Client: My target is a PqqD family protein from a Verrucomicrobiota bacterium: MTMDSIVVAGNDQVTTDLDGETIGLQMANGIYFNLNPVGTSVWKLIQEPRKVRRIYEELINEYTVQPEVCERDLLALLQQLAEAQLVIVES

My starting nanobody is: EVQLVESGGGLVQAGESLRLSCAASGSISPDAWMGWYRQPPGKQREGVAAISNFGLKLYAESVKGRFAISKANAKNTVYLQMNSLRPEDTAVYYCKVEQGSDGYWGQGTQVTVSS

Predicted structure:
């Protein structure tokens, strides 16, 4: 996973927004997931294929965070979403 | 090396609650998954819930709405609040930390739910 990777949410989830957080069910494996407000912002941006760098730019504009911290934490979150099969990494 | 100590297990009646704690020590990566697994009598160990440092929580279908995972970052401690317990929740509950290709397990704590 790099800043030049293209990511998109998988298409087998049902989600709802509750108090700025995301609650979802992954249909294929029956696993429920919850995303906090920052994770919800990322989730909304990847409903269509999106370059990680573009997501980073949106987060930097939305939140007060150091650039290096934002980059590191965004890549880690996206990697964990991919490990949980919630995100597809397109070359 | 990561060391894990579970506590909070016990014998309860169906419908009651328990809260499990797992204190982690050692070198824990920010990228780690921390979570709970359980092994029912005569069955294989199964995942229950997991939490990351980046705002993602996962739950097995069988516990959704009844169990809640949380963590206290300053203490490297993860909690499992177990409500509306059923006899089927009877198991040894294990804390796990996953980081990279490494997995670390606690010794387990017994939860027994009587009808």
């Amino acid at each position: 996973m790099t800043m030049d990777s293209i990511v998109v949410a998988g298409n087998d989830q049902v989600t709802t927004d509750l108090d700025g957080e995301t609650i979802g069910l992954q249909m294929a494996n029956g696993i429920y997931f919850n995303l906090n407000p920052v994770g919800t912002s990322v989730w909304k941006l990847i409903q269509e294929p999106r370059k990680v760098r573009r997501i980073y730019e949106e987060l930097i504009n939305e939140y007060t965070v150091q650039p290096e911290v934002c980059e590191r934490d965004l890549l880690a979150l996206l990697q964990q979403l991919a490990e949980a099969q919630l995100v597809i990494v397109e070359s | 090396e990561v060391q894990l100590v579970e506590s909070g297990g016990g014998l309860v009646q169906a419908g009651e609650s328990l809260r499990l704690s797992c204190a982690a020590s050692g070198s824990i990566s920010p990228d780690a998954w921390m979570g709970w697994y359980r092994q029912p009598p005569g069955k294989q160990r199964e995942g229950v819930a997991a939490i990351s440092n980046f705002g993602l929580k996962l739950y097995a279908e069988s516990v959704k709405g009844r169990f809640a995972i949380s963590k206290a970052n300053a203490k490297n401690t993860v909690y499992l609040q177990m409500n509306s317990l059923r006899p089927e929740d009877t198991a040894v509950y294990y804390c796990k930390v996953e980081q990279g290709s490494d997995g670390y397990w606690g010794q387990g704590t017994q939860v027994t739910v009587s009808s």

How does it sit?

Consultant: Numbering each chain sequentially, without an antibody scheme, CDR2 residues Gly55, Lys57 and Tyr59 form backbone hydrogen bonds with target Asn36, Asn34 and Tyr32. Binder Phe54, Leu56 and Leu58 rest against that strand and a neighbouring helix, which CDR1 also reaches. All structures and binding outcomes here are computational estimates, not measurements.

Client: The first step changes binder Leu56 to Glu and Tyr59 to Gly. The leucine touches target Leu35, Gln80 and Leu81; the tyrosine pairs with target Tyr32. Upgrade or downgrade?

Consultant: A large predicted downgrade, with no reliable placement on the target. Burying a charge among leucines is probably costly, and glycine may loosen the strand.

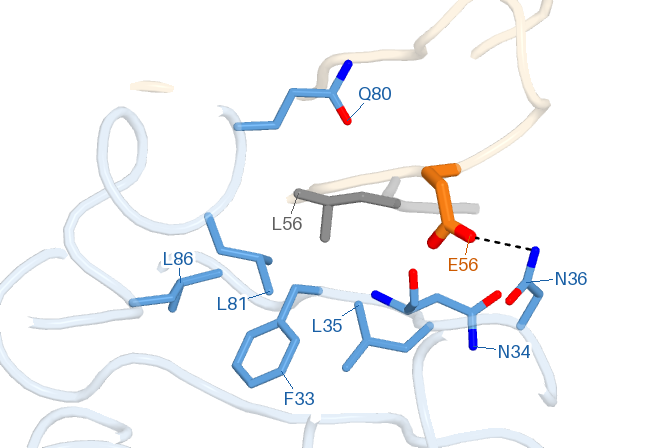
Leu56 to Glu, with the old side chain gray, the new orange, and target residues including Leu35, Gln80 and Leu81 blue. Each close-up shows one of several predicted models, with close polar atoms joined by dashes; the discussion ignores those that don't recur across predictions.

Client: Do Asp31 to Ser and Leu56 to Phe leave affinity intact? Both original residues contact target Gln80, the aspartate through a backbone hydrogen bond.

Consultant: No, predicted affinity drops sharply, and no clear binding arrangement emerges. The ring may be too bulky for the leucine's space.

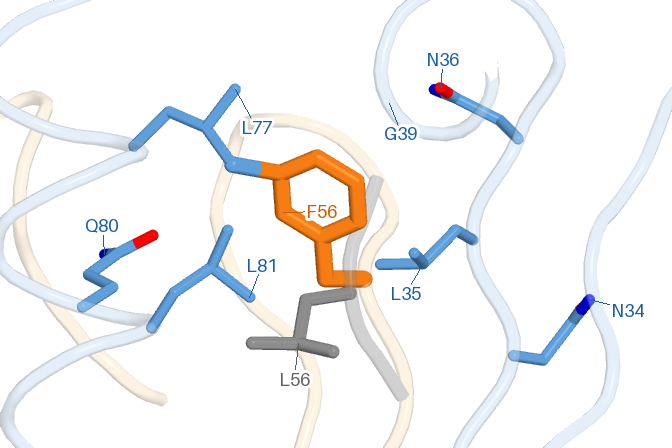
Leu56 to Phe near target Leu35, Leu77, Gln80 and Leu81.

Client: Could Lys57 to Gly and Tyr59 to Ser cost some grip? Those positions pair with target Asn34 and Tyr32.

Consultant: Yes, the modelled grip loosens greatly, leaving the docking uncertain. Backbone bonds need a well-held strand, and these small residues may make it too flexible.

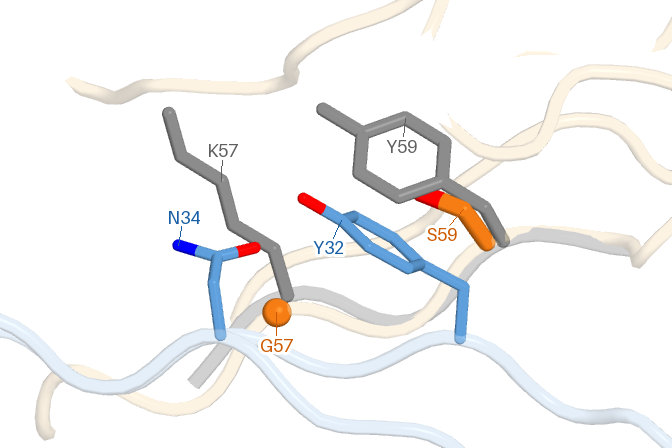
Lys57 to Gly and Tyr59 to Ser beside target Tyr32 and Asn34.

Client: Can Phe54 to Arg with Leu56 to Tyr be considered beneficial? The phenylalanine lies against target Asp73, Ala76, Leu77 and Gln80, beside the leucine's site.

Consultant: No, it is predicted to be very detrimental, with no convincing complex. Two hydrophobic contacts are probably disturbed at once.

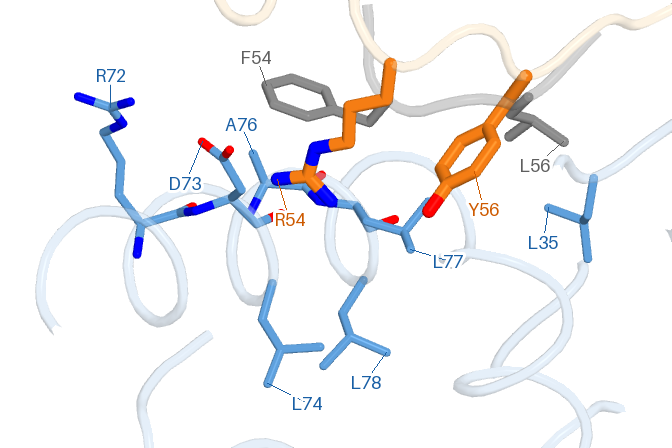
Phe54 to Arg and Leu56 to Tyr, overlaid on the earlier pose near target Leu35, Asp73 and Leu77.

Client: Which way does binding move with Gly55 to Tyr and Tyr59 to Asn, whose backbones bond to target Asn36 and Tyr32?

Consultant: Steeply downward in the prediction, without a settled position. Glycine may allow a backbone shape that tyrosine resists, and asparagine generally suits strands poorly.

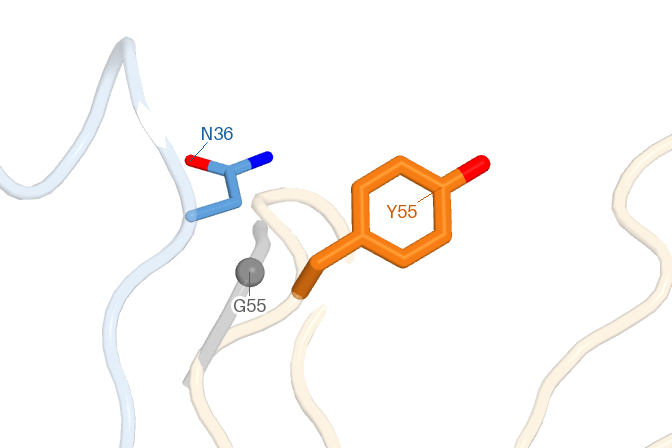
Gly55 to Tyr beside target Asn36.

Client: Is Ala32 to Leu with Leu56 to Phe an upgrade or a downgrade? The alanine only grazes target Gln80, which the leucine presses against.

Consultant: A large computed downgrade, with no dependable fit. Both variants carrying binder Phe56 fare badly, suggesting crowding, though neither isolates it.

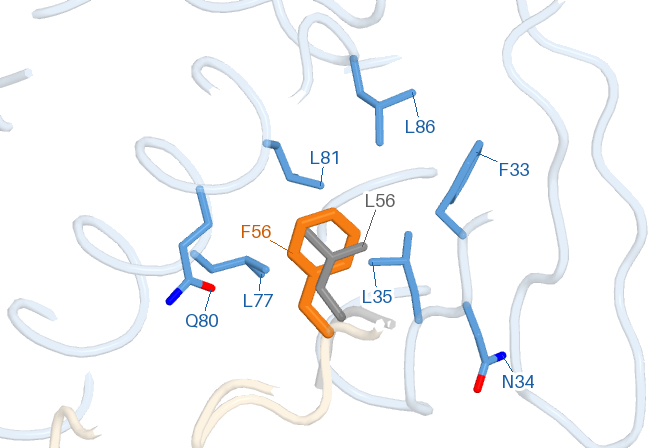
Leu56 to Phe among target Phe33, Leu35, Leu81 and Leu86.

Client: Do Asp31 to Asn and Tyr59 to Trp leave affinity intact? The originals make backbone bonds to target Gln80 and Tyr32.

Consultant: Predicted affinity actually increases, making this the best design so far, and both mutations carry forward. Both bonds persist, and the tryptophan adds packing against target Tyr32, Phe33 and Asn34. Its broad ring plausibly explains the gain, although the asparagine may contribute.

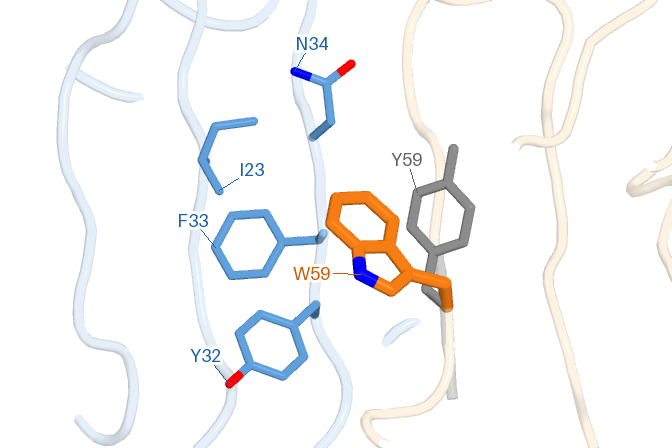
Tyr59 to Trp near target Ile23, Tyr32, Phe33 and Asn34.

Client: Could Phe54 to Ile alone cost some grip? It replaces the ring lying along the target helix from Asp73 to Gln80.

Consultant: Yes, the expected grip loosens greatly, and the placement becomes unreliable. Hydrophobicity alone seems insufficient; a flat ring may fit this surface better than a branched chain.

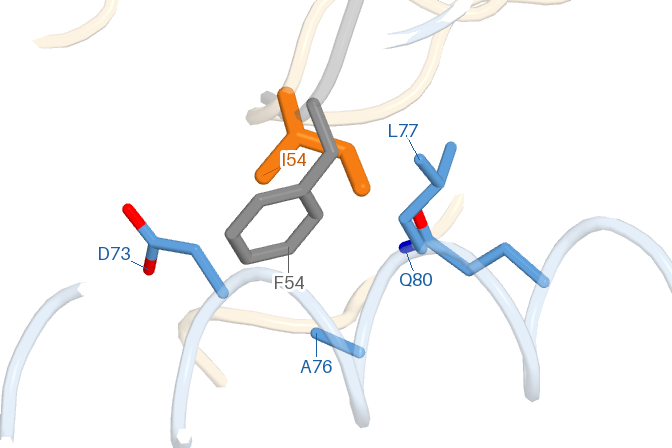
Phe54 to Ile beside target Asp73, Ala76, Leu77 and Gln80.

Client: Can Ser52 to Thr be regarded as beneficial? The serine hydrogen-bonds to target Gln80.

Consultant: Yes, it is predicted to be highly beneficial, and it joins the best design so far. Threonine keeps the bond and also nestles against target Gln80, probably through its extra methyl group. The gain comes despite binder Phe54 losing contact with target Gln80, and binder Leu58 with target Ala84.

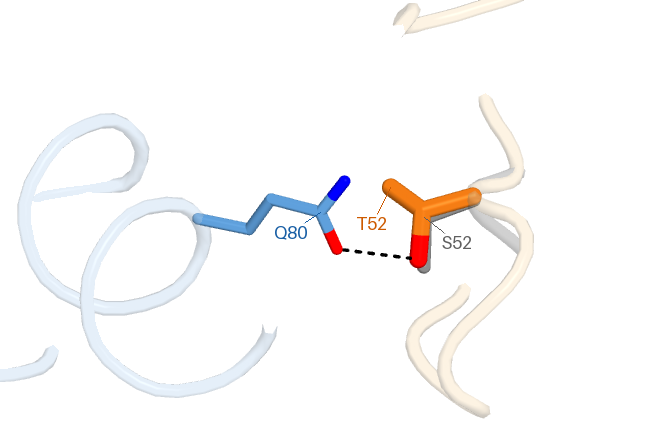
Ser52 to Thr beside target Gln80.

Client: Which direction does binding move with Ala32 to Pro, where the alanine just brushes target Gln80?

Consultant: Downward, by the prediction. Proline makes no lasting target contact, and neighbouring binder Asn31 loses its backbone bond to target Gln80. The rigid ring may reshape CDR1.

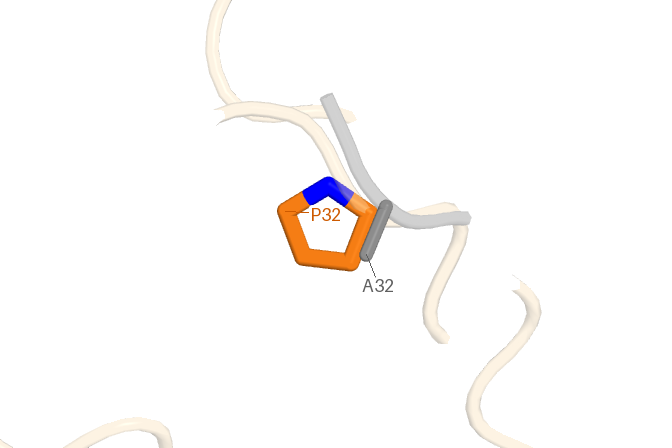
Ala32 to Pro, with no target residue near enough to draw.

Client: Upgrade or downgrade for Gly55 to Ser with Leu56 to Trp? The glycine pairs with target Asn36, and the leucine sits against target Leu35 and Leu81.

Consultant: A large predicted downgrade, with no trustworthy arrangement. Tryptophan probably overfills the site, though losing glycine could also matter.

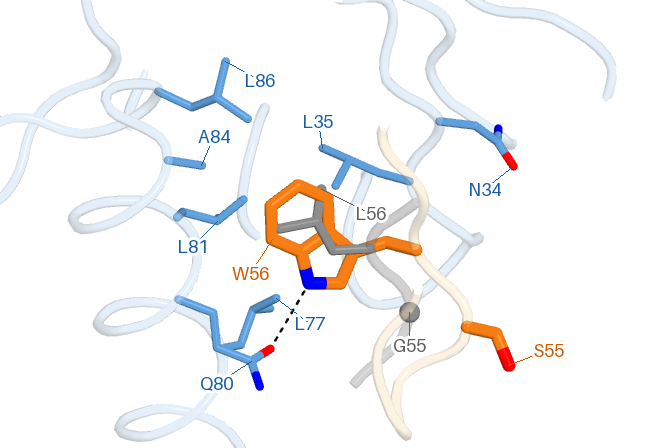
Gly55 to Ser and Leu56 to Trp near target Leu35, Gln80 and Leu81.

Client: Do Trp33 to Asn and Lys57 to Arg preserve affinity? The tryptophan now touches target Gln80 and Ala84 and hydrogen-bonds to Glu83; the lysine pairs with target Asn34.

Consultant: No, computed affinity falls steeply, and the complex is poorly defined. Arginine is a conservative replacement, so losing the large ring is the likelier cause.

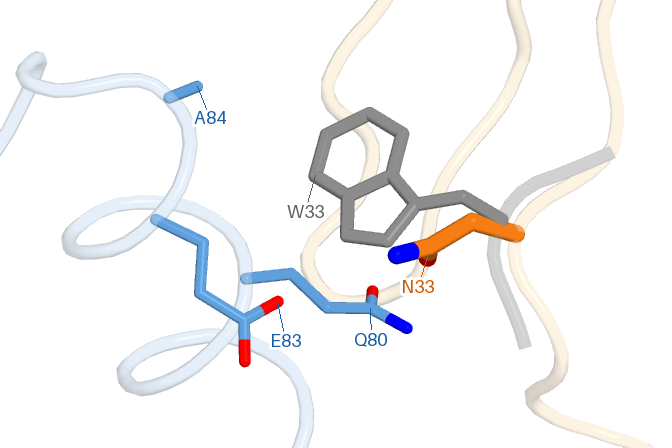
Trp33 to Asn, overlaid on the earlier pose beside target Gln80, Glu83 and Ala84.

Client: Could Thr52 to Asp with Phe54 to His cost some grip? The threonine holds target Gln80, and the phenylalanine covers target Asp73, Ala76 and Leu77.

Consultant: Yes, the modelled grip loosens greatly. The nanobody sits differently, with the aspartate touching and hydrogen-bonding to target Tyr32 and the histidine finding no stable partner. A charge may be unwelcome in the threonine's place, but this step cannot separate the mutations.

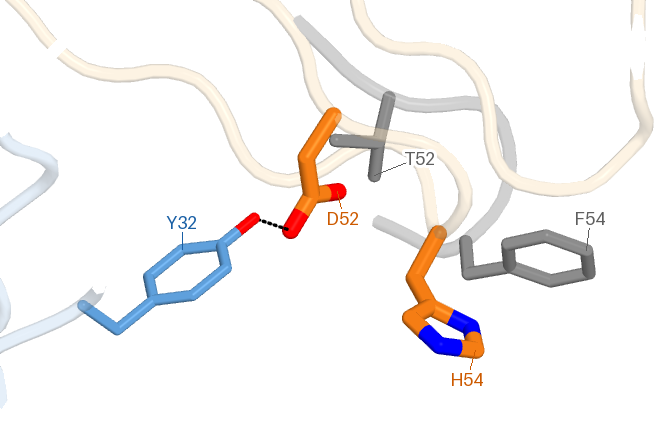
Thr52 to Asp and Phe54 to His with target Tyr32, the earlier binder overlaid on the variant's pose.

Client: Is Phe54 to His with Leu58 to Met beneficial? The phenylalanine has those same helix contacts, and the leucine touches target Ile31 and Phe33.

Consultant: Yes, the prediction improves, and both enter the best design so far. Histidine keeps the helix contacts and adds packing and a hydrogen bond with target Gln80. Methionine keeps the leucine's partners and reaches target Ala84. In the binder's framework, Glu61 gains a backbone bond with target Gly30, and Lys64 a hydrogen bond to target Tyr32. Either mutation could be responsible, but histidine looks tolerable, pointing to aspartate as the previous step's problem.

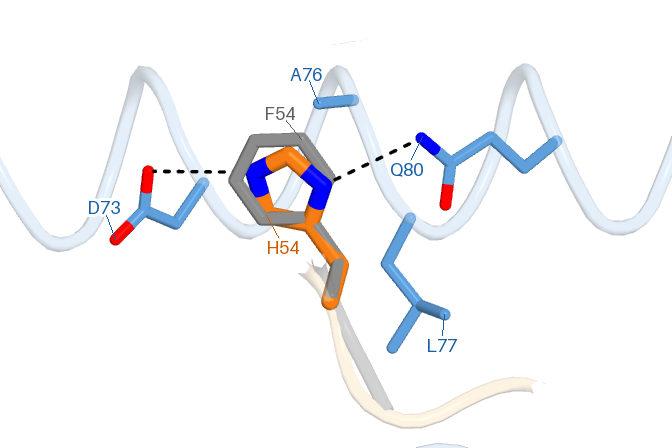
Phe54 to His beside target Asp73, Ala76, Leu77 and Gln80.

Client: Which way does binding move with Leu56 to Asn alone, at the contact with target Leu35, Gln80 and Leu81?

Consultant: Far downward in the model, with no credible docking. Asparagine is close to leucine in size, so this site probably needs nonpolar character as well as fit.

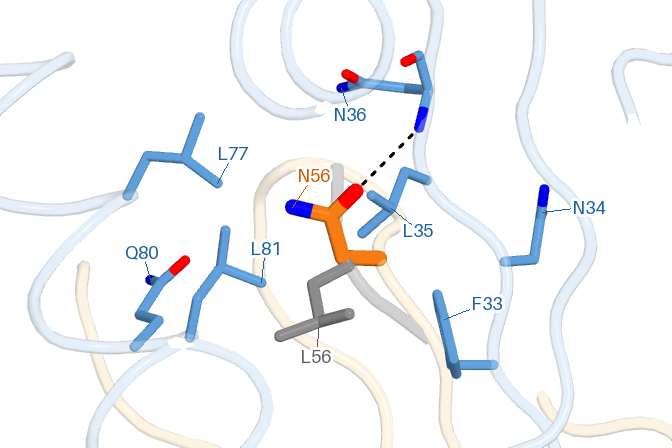
Leu56 to Asn among target Leu35, Leu77, Gln80 and Leu81.

Client: Is His54 to Leu with Leu56 to Arg an upgrade or a downgrade? The histidine bonds to target Gln80, which the leucine also touches.

Consultant: A large predicted downgrade. The nanobody shifts, its arginine meeting target Ile23 and its new leucine making no sustained contact. The original hydrophobic site probably rejects a long, charged side chain.

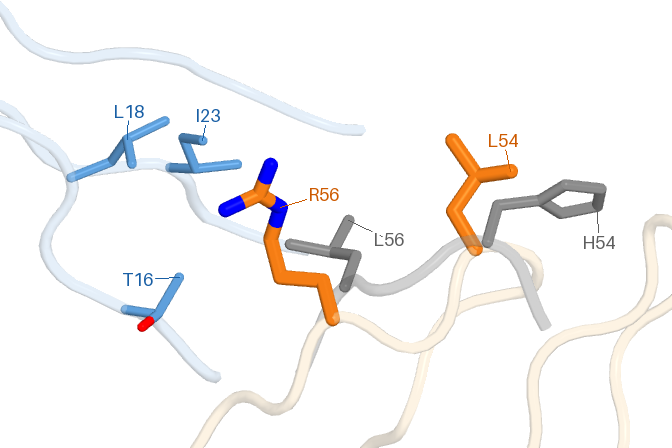
His54 to Leu and Leu56 to Arg with target Thr16, Leu18 and Ile23, the earlier binder overlaid on the variant's pose.

Client: Do Leu56 to Arg and Trp59 to Phe leave affinity intact? Together the originals cover the target strand from Tyr32 to Leu35.

Consultant: No, expected affinity drops heavily, and no clear placement remains. Arginine is again the likelier cause, so this says little about the phenylalanine.

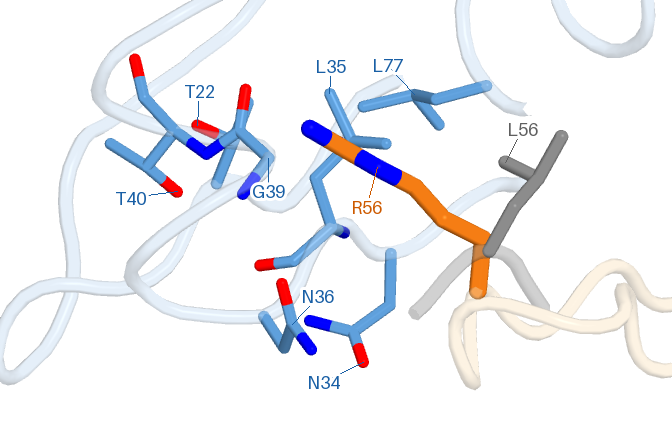
Leu56 to Arg, overlaid on the earlier pose near target Leu35, Asn36 and Leu77.

Client: Could Asn31 to Arg and Thr52 to Gln cost some grip? Both originals hydrogen-bond to target Gln80.

Consultant: Yes, the predicted grip loosens greatly, leaving the orientation unresolved. Glutamine may be too long for the threonine's space, though arginine could also interfere.

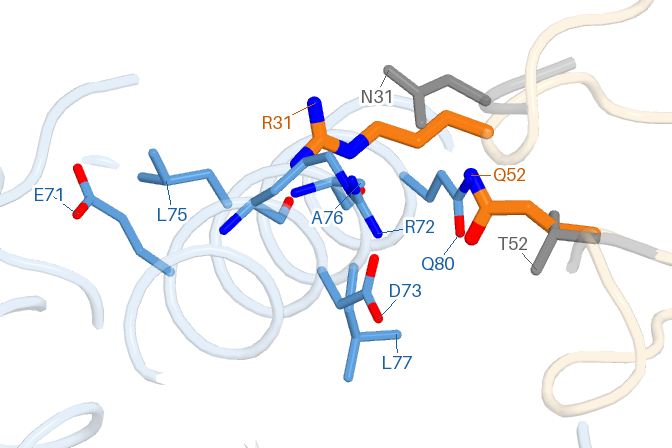
Asn31 to Arg and Thr52 to Gln, overlaid on the earlier pose near target Asp73, Ala76 and Gln80.

Client: Which design is best overall?

Consultant: The one combining Asp31 to Asn, Ser52 to Thr, Phe54 to His, Leu58 to Met and Tyr59 to Trp. Its interface is confidently modelled, and it is predicted to bind far better than the start: EVQLVESGGGLVQAGESLRLSCAASGSISPNAWMGWYRQPPGKQREGVAAITNHGLKMWAESVKGRFAISKANAKNTVYLQMNSLRPEDTAVYYCKVEQGSDGYWGQGTQVTVSS

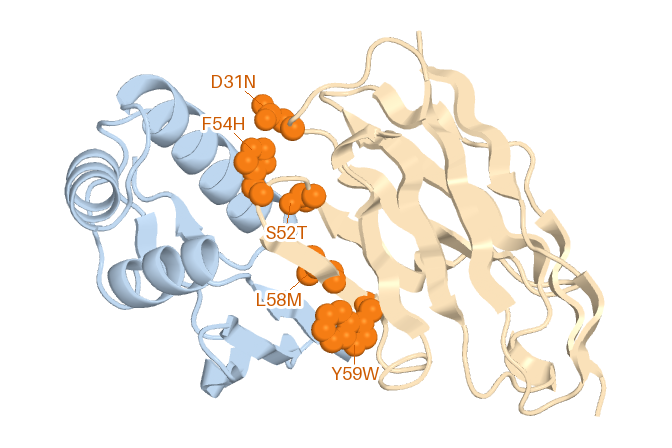
The final complex, with the target pale blue, the binder pale orange and side chains differing from the start as orange spheres.

Client: What does this target want from a binder?

Consultant: The predictions favor a strand whose positions 55, 57 and 59 pair with target Asn36, Asn34 and Tyr32. They favor leucine at binder position 56, against target Leu35 and Leu81. Every variant replacing it fares far worse, though only asparagine appears alone.

Around target Gln80, they favor the binder's small, hydrogen-bonding Thr52, a flat ring at 54 and a backbone bond from 31, with Trp33 also reaching target Glu83. Binder Trp59 and Met58 offer broad aromatic and flexible nonpolar packing, although each gain is shared with another mutation.

They argue against charged, polar or bulky aromatic residues at binder position 56, isoleucine at 54 and proline at 32. Less certainly, since the evidence comes from paired mutations, they discourage charged or long residues at 52, small ones at 57 and 59, and replacing binder Gly55 or Trp33.